An arginine on one of the target's strands marked this binding site, its positive charge set beside a proline and a nonpolar stretch of loop. The target was ribosomal-protein-alanine N-acetyltransferase from Bacteroidota, and the binder was a 78-residue minibinder that met it with helices 1 and 3. All structures and changes in binding described here were computed, not measured.

Target sequence: MIIYQSKTIVIREFLPSEEYLFISFFEDKEVTKFLPQLHANDYHQLFEIALKDYHLGSFGRWGIFDANSDLFIGTCLYRPFVEVPEQTEIGYSLIKSYWGMGIGTEVAKALLSYGFAKTKTNEIVALTDLRNTGSQKVLQKLGFKQLNNIKRKGVELNYFLIERSEKLK

Starting binder sequence: MEEKKRELFIVLAELAFEVAQLVASDDPNKREKASQIQNELRELVSQVINSGASDEFIREARKAAAKLFKALNAIYDE

Predicted starting complex, target first:
Amino acid sequence: MIIYQSKTIVIREFLPSEEYLFISFFEDKEVTKFLPQLHANDYHQLFEIALKDYHLGSFGRWGIFDANSDLFIGTCLYRPFVEVPEQTEIGYSLIKSYWGMGIGTEVAKALLSYGFAKTKTNEIVALTDLRNTGSQKVLQKLGFKQLNNIKRKGVELNYFLIERSEKLK
Amino acid sequence: MEEKKRELFIVLAELAFEVAQLVASDDPNKREKASQIQNELRELVSQVINSGASDEFIREARKAAAKLFKALNAIYDE
């Protein structure tokens, strides 16, 4: 299923045959420097979970592809925020060669549009590493409010929130 | 309501994935704490499977899952 398509990128479900893209992406230390360290077998299991989640409604872990070359750019997600019921979490990670091209902002906007236009969620959240100033700037420009920090796997993270009603102003 | 039940199963699957990583940890203290949470998660999953799918039960189970996730993350703070 295609979640979003522009002249620049396509966001879509992974095919079962694309597991190697997913695993090799998360083995890249530049991609994962702000993410928890996982073993290769864990990424296999995460990919299988993503494929199953595609059949369970509006949530997903999706691939980001170049609209012209069909090259793999990165991953993104739209999933339940486990810590707080009724909140939905978004996230994205891009291959380093695609940084600084406005793609992160486009992906974040696409996930917000999907969430508020095509699902029933009222609150979308994002977590960022304290050192990831680029993602913080993107979220602030999109109208997210910063909440008190939250901790995951021993790491303190920025916690950002945007509400459906604020987007409609 | 069907959407909230599907959300709950996604959350429970995420918890199972996260706790399994800590149960496999090289740190004996983390393994022990994670095993305790795994047992609580197993009980919650059993209750969700065996219950009628009332809205109130689904909401309470979702809150319980969030509490287990908090406990799981606290293991890293030791």

Binder helix 1 crossed that arginine, target Arg79, while helix 3 lay against the loops around target Val82 and Lys153. Each design mutated the parent sequence, meaning the best binder up to that point, and was compared with it.

## Design 1: positions 10 and 14

Mutating isoleucine 10 to arginine and glutamate 14 to aspartate led to a loss of predicted affinity. Arg10 kept the old packing and added a salt bridge to target Asp53, but the shorter Asp14 gave up salt bridges to target Arg61 and Arg79, which may have cost more.

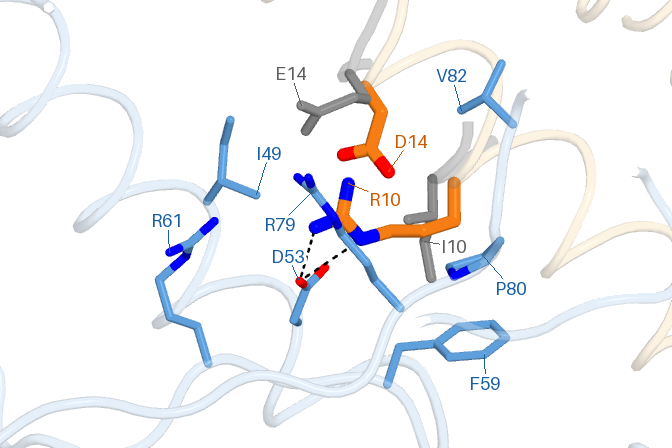
Isoleucine 10 to arginine and glutamate 14 to aspartate, with old side chains gray, new ones orange, and target residues including Asp53, Arg61 and Arg79 blue. The close-ups each come from a single predicted structure, whose polar contacts are dashed; the text counts only contacts that most of the models share.

## Design 2: positions 3 and 4

Introducing glutamate 3 to histidine and lysine 4 to glutamine brought a decline in modelled binding. Position 3 traded a hydrogen bond to target Ser58 for packing against target Phe59, and position 4 lost its salt bridge to target Glu86. The packing apparently did not repay those polar contacts.

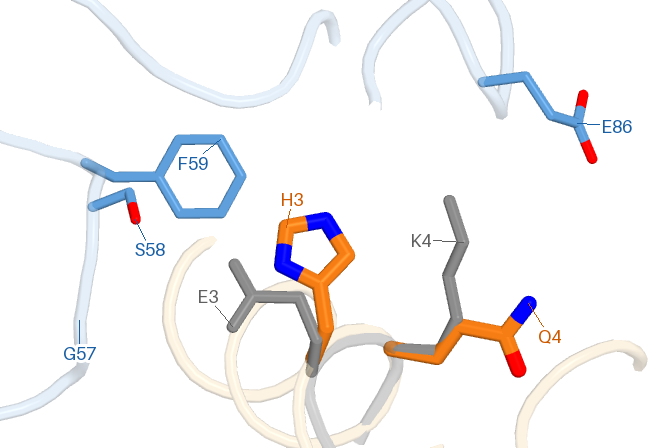
Glutamate 3 to histidine and lysine 4 to glutamine, with target Ser58, Phe59 and Glu86.

## Design 3: positions 6 and 63

For arginine 6 to lysine and lysine 63 to glutamate, the computed change in binding was an increase. Lys6 settled against target Leu56, which the arginine had only grazed, while position 63 still just brushed target Pro85. Lysine's hydrocarbon stem may have suited the leucine, though neither mutation was tested alone. Both entered the parent sequence.

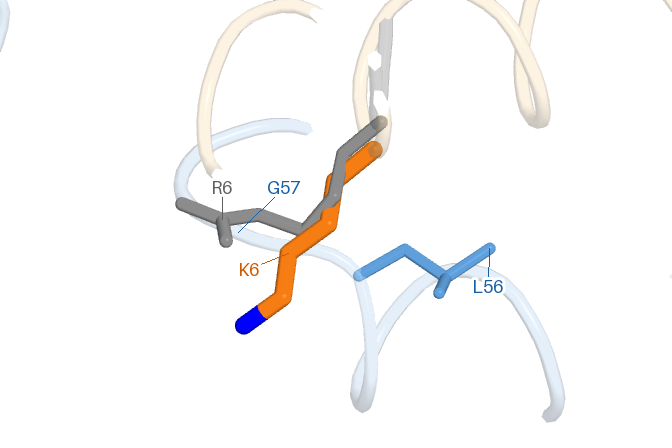
Arginine 6 to lysine, with target Leu56 and Gly57.

## Design 4: positions 73 and 77

With asparagine 73 to methionine and aspartate 77 to asparagine, the binder was predicted to bind far less avidly. Met73 dropped the hydrogen bond to the backbone of target Lys153. Asn77 hydrogen-bonded to the backbone of target Gly154 but, being neutral, lost the salt bridge to target Lys151. Either loss could have mattered.

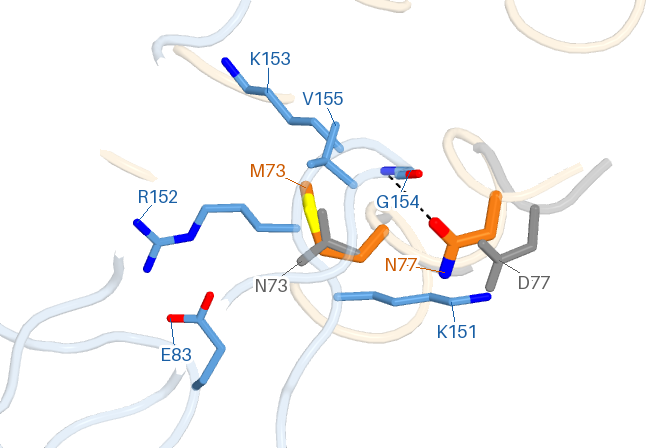
Asparagine 73 to methionine and aspartate 77 to asparagine, with target Lys151 through Gly154.

## Design 5: positions 21 and 73

Per the model, binding after glutamine 21 to glutamate and asparagine 73 to aspartate moved sharply downward. The local contacts did not readily explain this: Glu21 left target Asp42 but formed a salt bridge with target Lys153, and Asp73 added a backbone hydrogen bond. Farther away, binder Glu7 and Arg62 lost hold of target Pro80 and Val82, respectively.

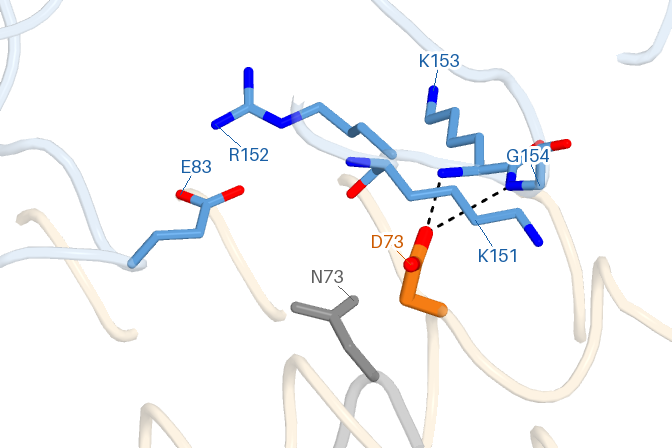
Asparagine 73 to aspartate, with target Arg152, Lys153 and Gly154.

## Design 6: positions 14 and 77

Given glutamate 14 to glutamine and aspartate 77 to asparagine, the design was expected to fall short of the parent sequence in binding. The neutral amides forfeited salt bridges to target Arg61, Arg79 and Lys151, and a hydrogen bond from Gln14 to target Arg79 seemed too little compensation.

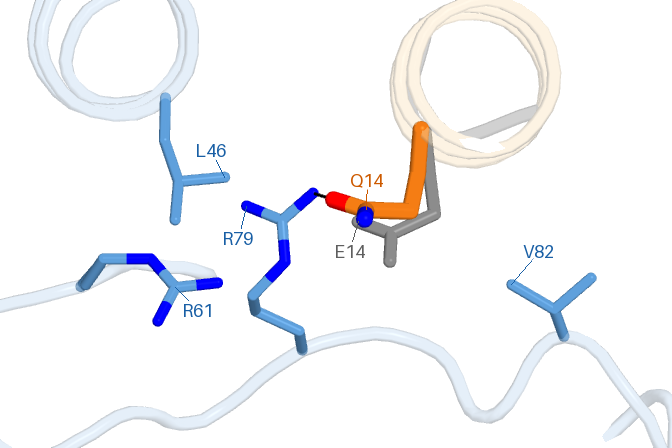
Glutamate 14 to glutamine, with target Arg61 and Arg79.

## Design 7: positions 21 and 69

Mutating glutamine 21 to leucine and phenylalanine 69 to tyrosine left predicted affinity about level. Leu21 exchanged a hydrogen bond to target Lys153 for contact with target Leu38, while Tyr69 hydrogen-bonded to target Arg152 instead of packing against it. Neither mutation was kept.

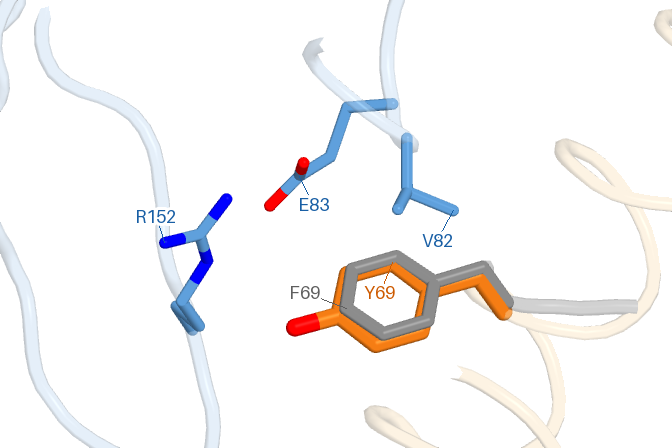
Phenylalanine 69 to tyrosine, with target Val82, Glu83 and Arg152.

## Design 8: positions 11 and 14

Introducing valine 11 to phenylalanine and glutamate 14 to glutamine produced a steep decline in modelled binding. Phe11 no longer met target Pro80, position 14 lost its salt bridges, and binder Arg62 shifted from the backbone of target Phe81 and Val82 to that of target Pro85. The bulky ring may have disturbed the fit against this loop.

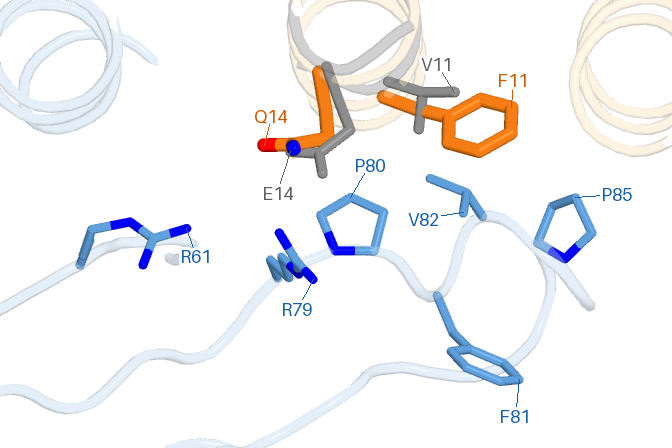
Valine 11 to phenylalanine and glutamate 14 to glutamine, with target Arg79, Pro80 and Val82.

## Design 9: positions 62 and 65

For arginine 62 to histidine and alanine 65 to threonine, the computed change in binding was a large decrease. Arg62 had hydrogen-bonded to the backbone of target Phe81 and Val82 and rested against target Val82 and Pro85. Neither new residue made lasting contact, and histidine probably lacked the reach.

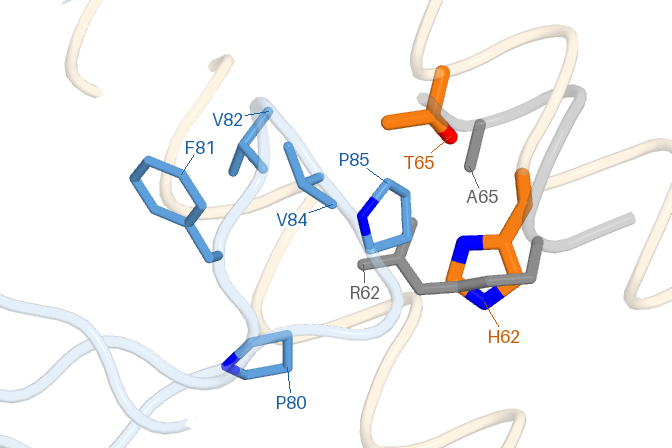
Arginine 62 to histidine and alanine 65 to threonine, with target Phe81, Val82 and Pro85.

## Design 10: positions 76 and 77

With tyrosine 76 to tryptophan and aspartate 77 to tyrosine, the binder was predicted to hold the target much less tightly. Trp76 still lay against target Lys153, but Tyr77 replaced the salt bridge to target Lys151 with packing. Aromatic bulk seemed a poor substitute for charge beside this basic stretch.

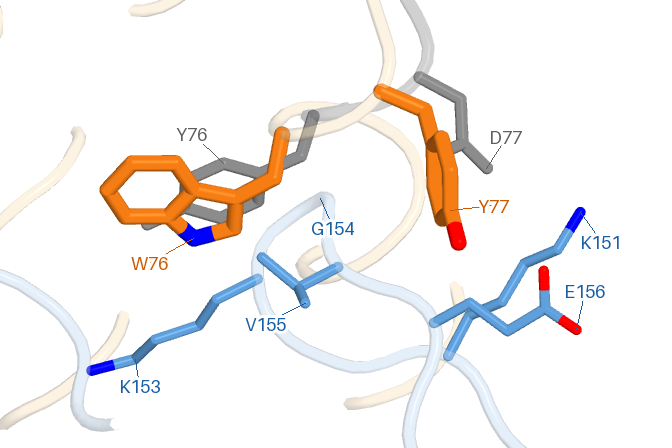
Tyrosine 76 to tryptophan and aspartate 77 to tyrosine, with target Lys151, Lys153 and Gly154.

## Design 11: positions 10 and 76

Per the model, binding after isoleucine 10 to tyrosine and tyrosine 76 to glutamine fell far below that of the parent sequence. Ile10 had nestled among target Asp53, Leu56, Phe59 and Pro80, and Tyr76 against target Lys153. The new binder could not be placed reliably, so its contacts offered no explanation.

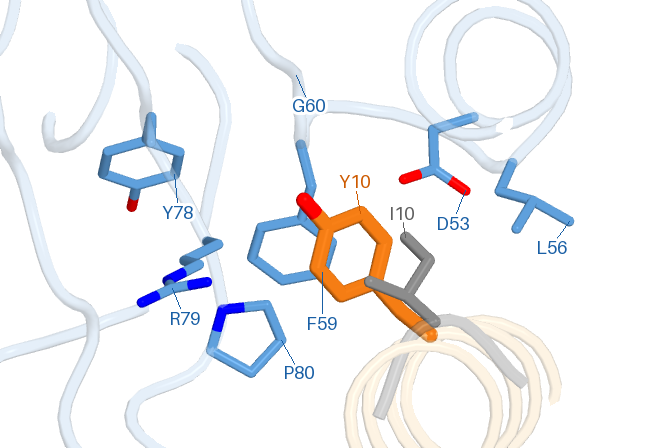
Isoleucine 10 to tyrosine, with target Asp53, Leu56, Phe59 and Pro80.

## Design 12: positions 9 and 14

Given phenylalanine 9 to serine and glutamate 14 to phenylalanine, the design was expected to roughly equal the parent sequence in binding. Position 9 had only skimmed target Leu56. Phe14 lay against target Arg79 and Val82, suggesting that packing could stand in for the lost salt bridges. The parent sequence was retained.

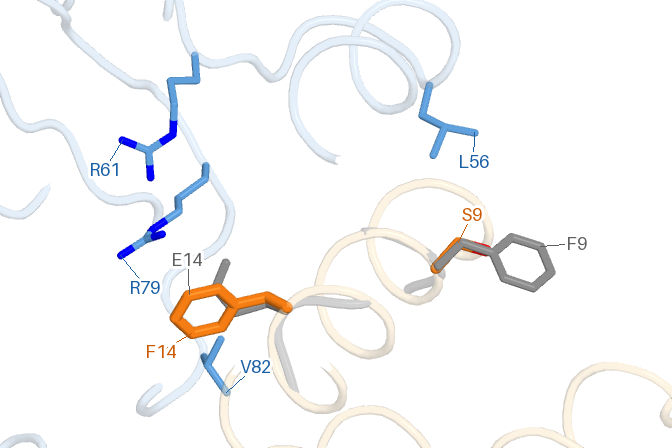
Phenylalanine 9 to serine and glutamate 14 to phenylalanine, with target Leu56, Arg79 and Val82.

## Design 13: positions 6 and 7

Mutating lysine 6 to arginine and glutamate 7 to arginine led to a large loss of predicted affinity. Both positions kept their packing, and Arg7 added hydrogen bonds to target Pro85, Gln87 and Thr88. However, binder Arg62 lost its bonds to the target backbone, perhaps unsettled by another arginine at the same loop.

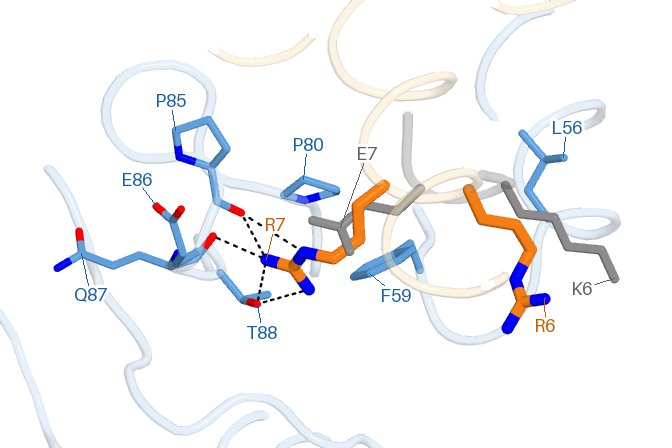
Lysine 6 to arginine and glutamate 7 to arginine, with target Leu56, Pro85, Gln87 and Thr88.

## Design 14: positions 14 and 21

Introducing glutamate 14 to arginine and glutamine 21 to leucine brought an improvement in modelled binding. Arg14 gave up the old salt bridges but formed one with target Glu89 and packed against target Arg79 and Val82, despite the like charges of target Arg79 and Arg152. Leu21 met target Leu38 and Asp42, while binder Arg62 moved from target Val82 to the backbone of target Pro85.

Leu21 had made the same contacts in design 7 without a net gain, which pointed to Arg14 without isolating it. Both mutations joined the parent sequence.

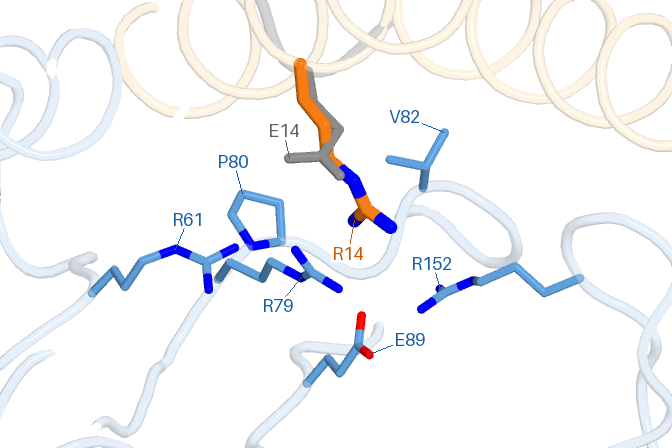
Glutamate 14 to arginine, with target Arg79, Val82, Glu89 and Arg152.

## Design 15: positions 59 and 63

For arginine 59 to tyrosine and glutamate 63 to lysine, the computed change in binding was essentially none. Position 59, previously unengaged, gained a hydrogen bond to target Glu86, and position 63 stayed at the fringe of target Pro85. Neither mutation was carried forward.

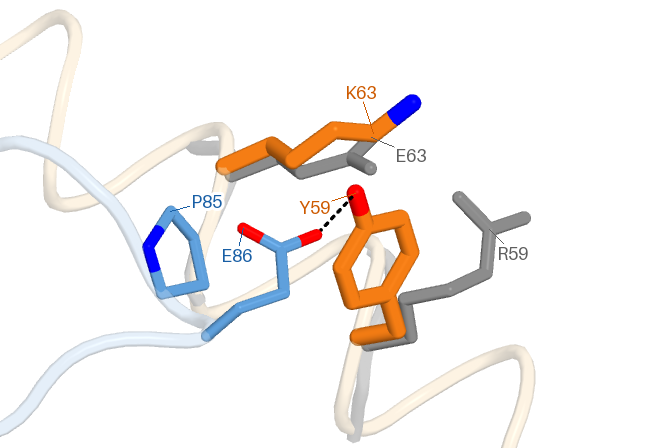
Arginine 59 to tyrosine and glutamate 63 to lysine, with target Pro85 and Glu86.

## Design 16: positions 66 and 77

With alanine 66 to tyrosine and aspartate 77 to threonine, the binder was predicted to bind far less avidly. No trustworthy arrangement of the complex emerged. Tyrosine may have crowded target Val82 and Glu83, which alanine had lightly touched, and threonine lacked the charge that had paired with target Lys151.

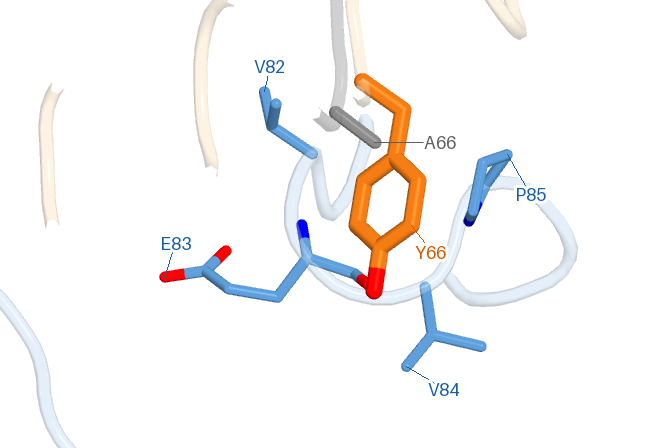
Alanine 66 to tyrosine, with target Val82 and Glu83.

## Design 17: positions 6 and 59

Per the model, binding after lysine 6 to glutamate and arginine 59 to tyrosine moved neither clearly up nor down. Glu6 still leaned on target Leu56, suggesting that charge mattered little there, and position 59 stayed unengaged. The parent sequence stood.

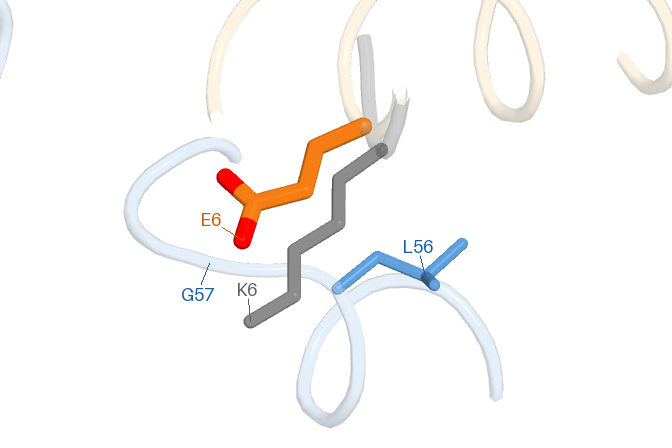
Lysine 6 to glutamate, with target Leu56 and Gly57.

## The binder and its site

Design 14 was the best overall and was predicted to bind better than the starting binder. It carried arginine 6 to lysine, glutamate 14 to arginine, glutamine 21 to leucine and lysine 63 to glutamate.

Final binder sequence: MEEKKKELFIVLARLAFEVALLVASDDPNKREKASQIQNELRELVSQVINSGASDEFIREAREAAAKLFKALNAIYDE

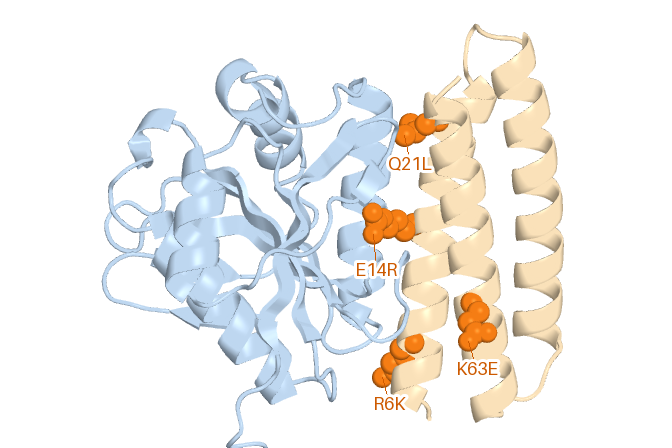
The final complex, with the target pale blue, the binder pale orange, and side chains that differ from the start as orange spheres.

Because mutations came in pairs, preferences at single positions remained inferences. On helix 1, the predictions favored Ile10 and Val11 against the nonpolar surface around target Pro80, flanked by Glu7 and a residue at position 6 that reached target Leu56. Position 14 accepted glutamate or phenylalanine, but fared best as an arginine reaching target Glu89, together with Leu21. Binder Phe17, against target Leu46 and Ile49, and binder Glu18, paired with target Lys153, were never varied.

On helix 3, the predictions favored a long hydrogen-bond donor in Arg62, aromatic rings at 69 and 76, Asn73 against the backbone of target Lys153, and a negative charge at 77 for target Lys151. Every design that replaced Asp77 lost predicted affinity. The predictions also argued against large rings at 10, 11 and 66, arginine at 7, aspartate or glutamine at 14, histidine at 62, and methionine or aspartate at 73.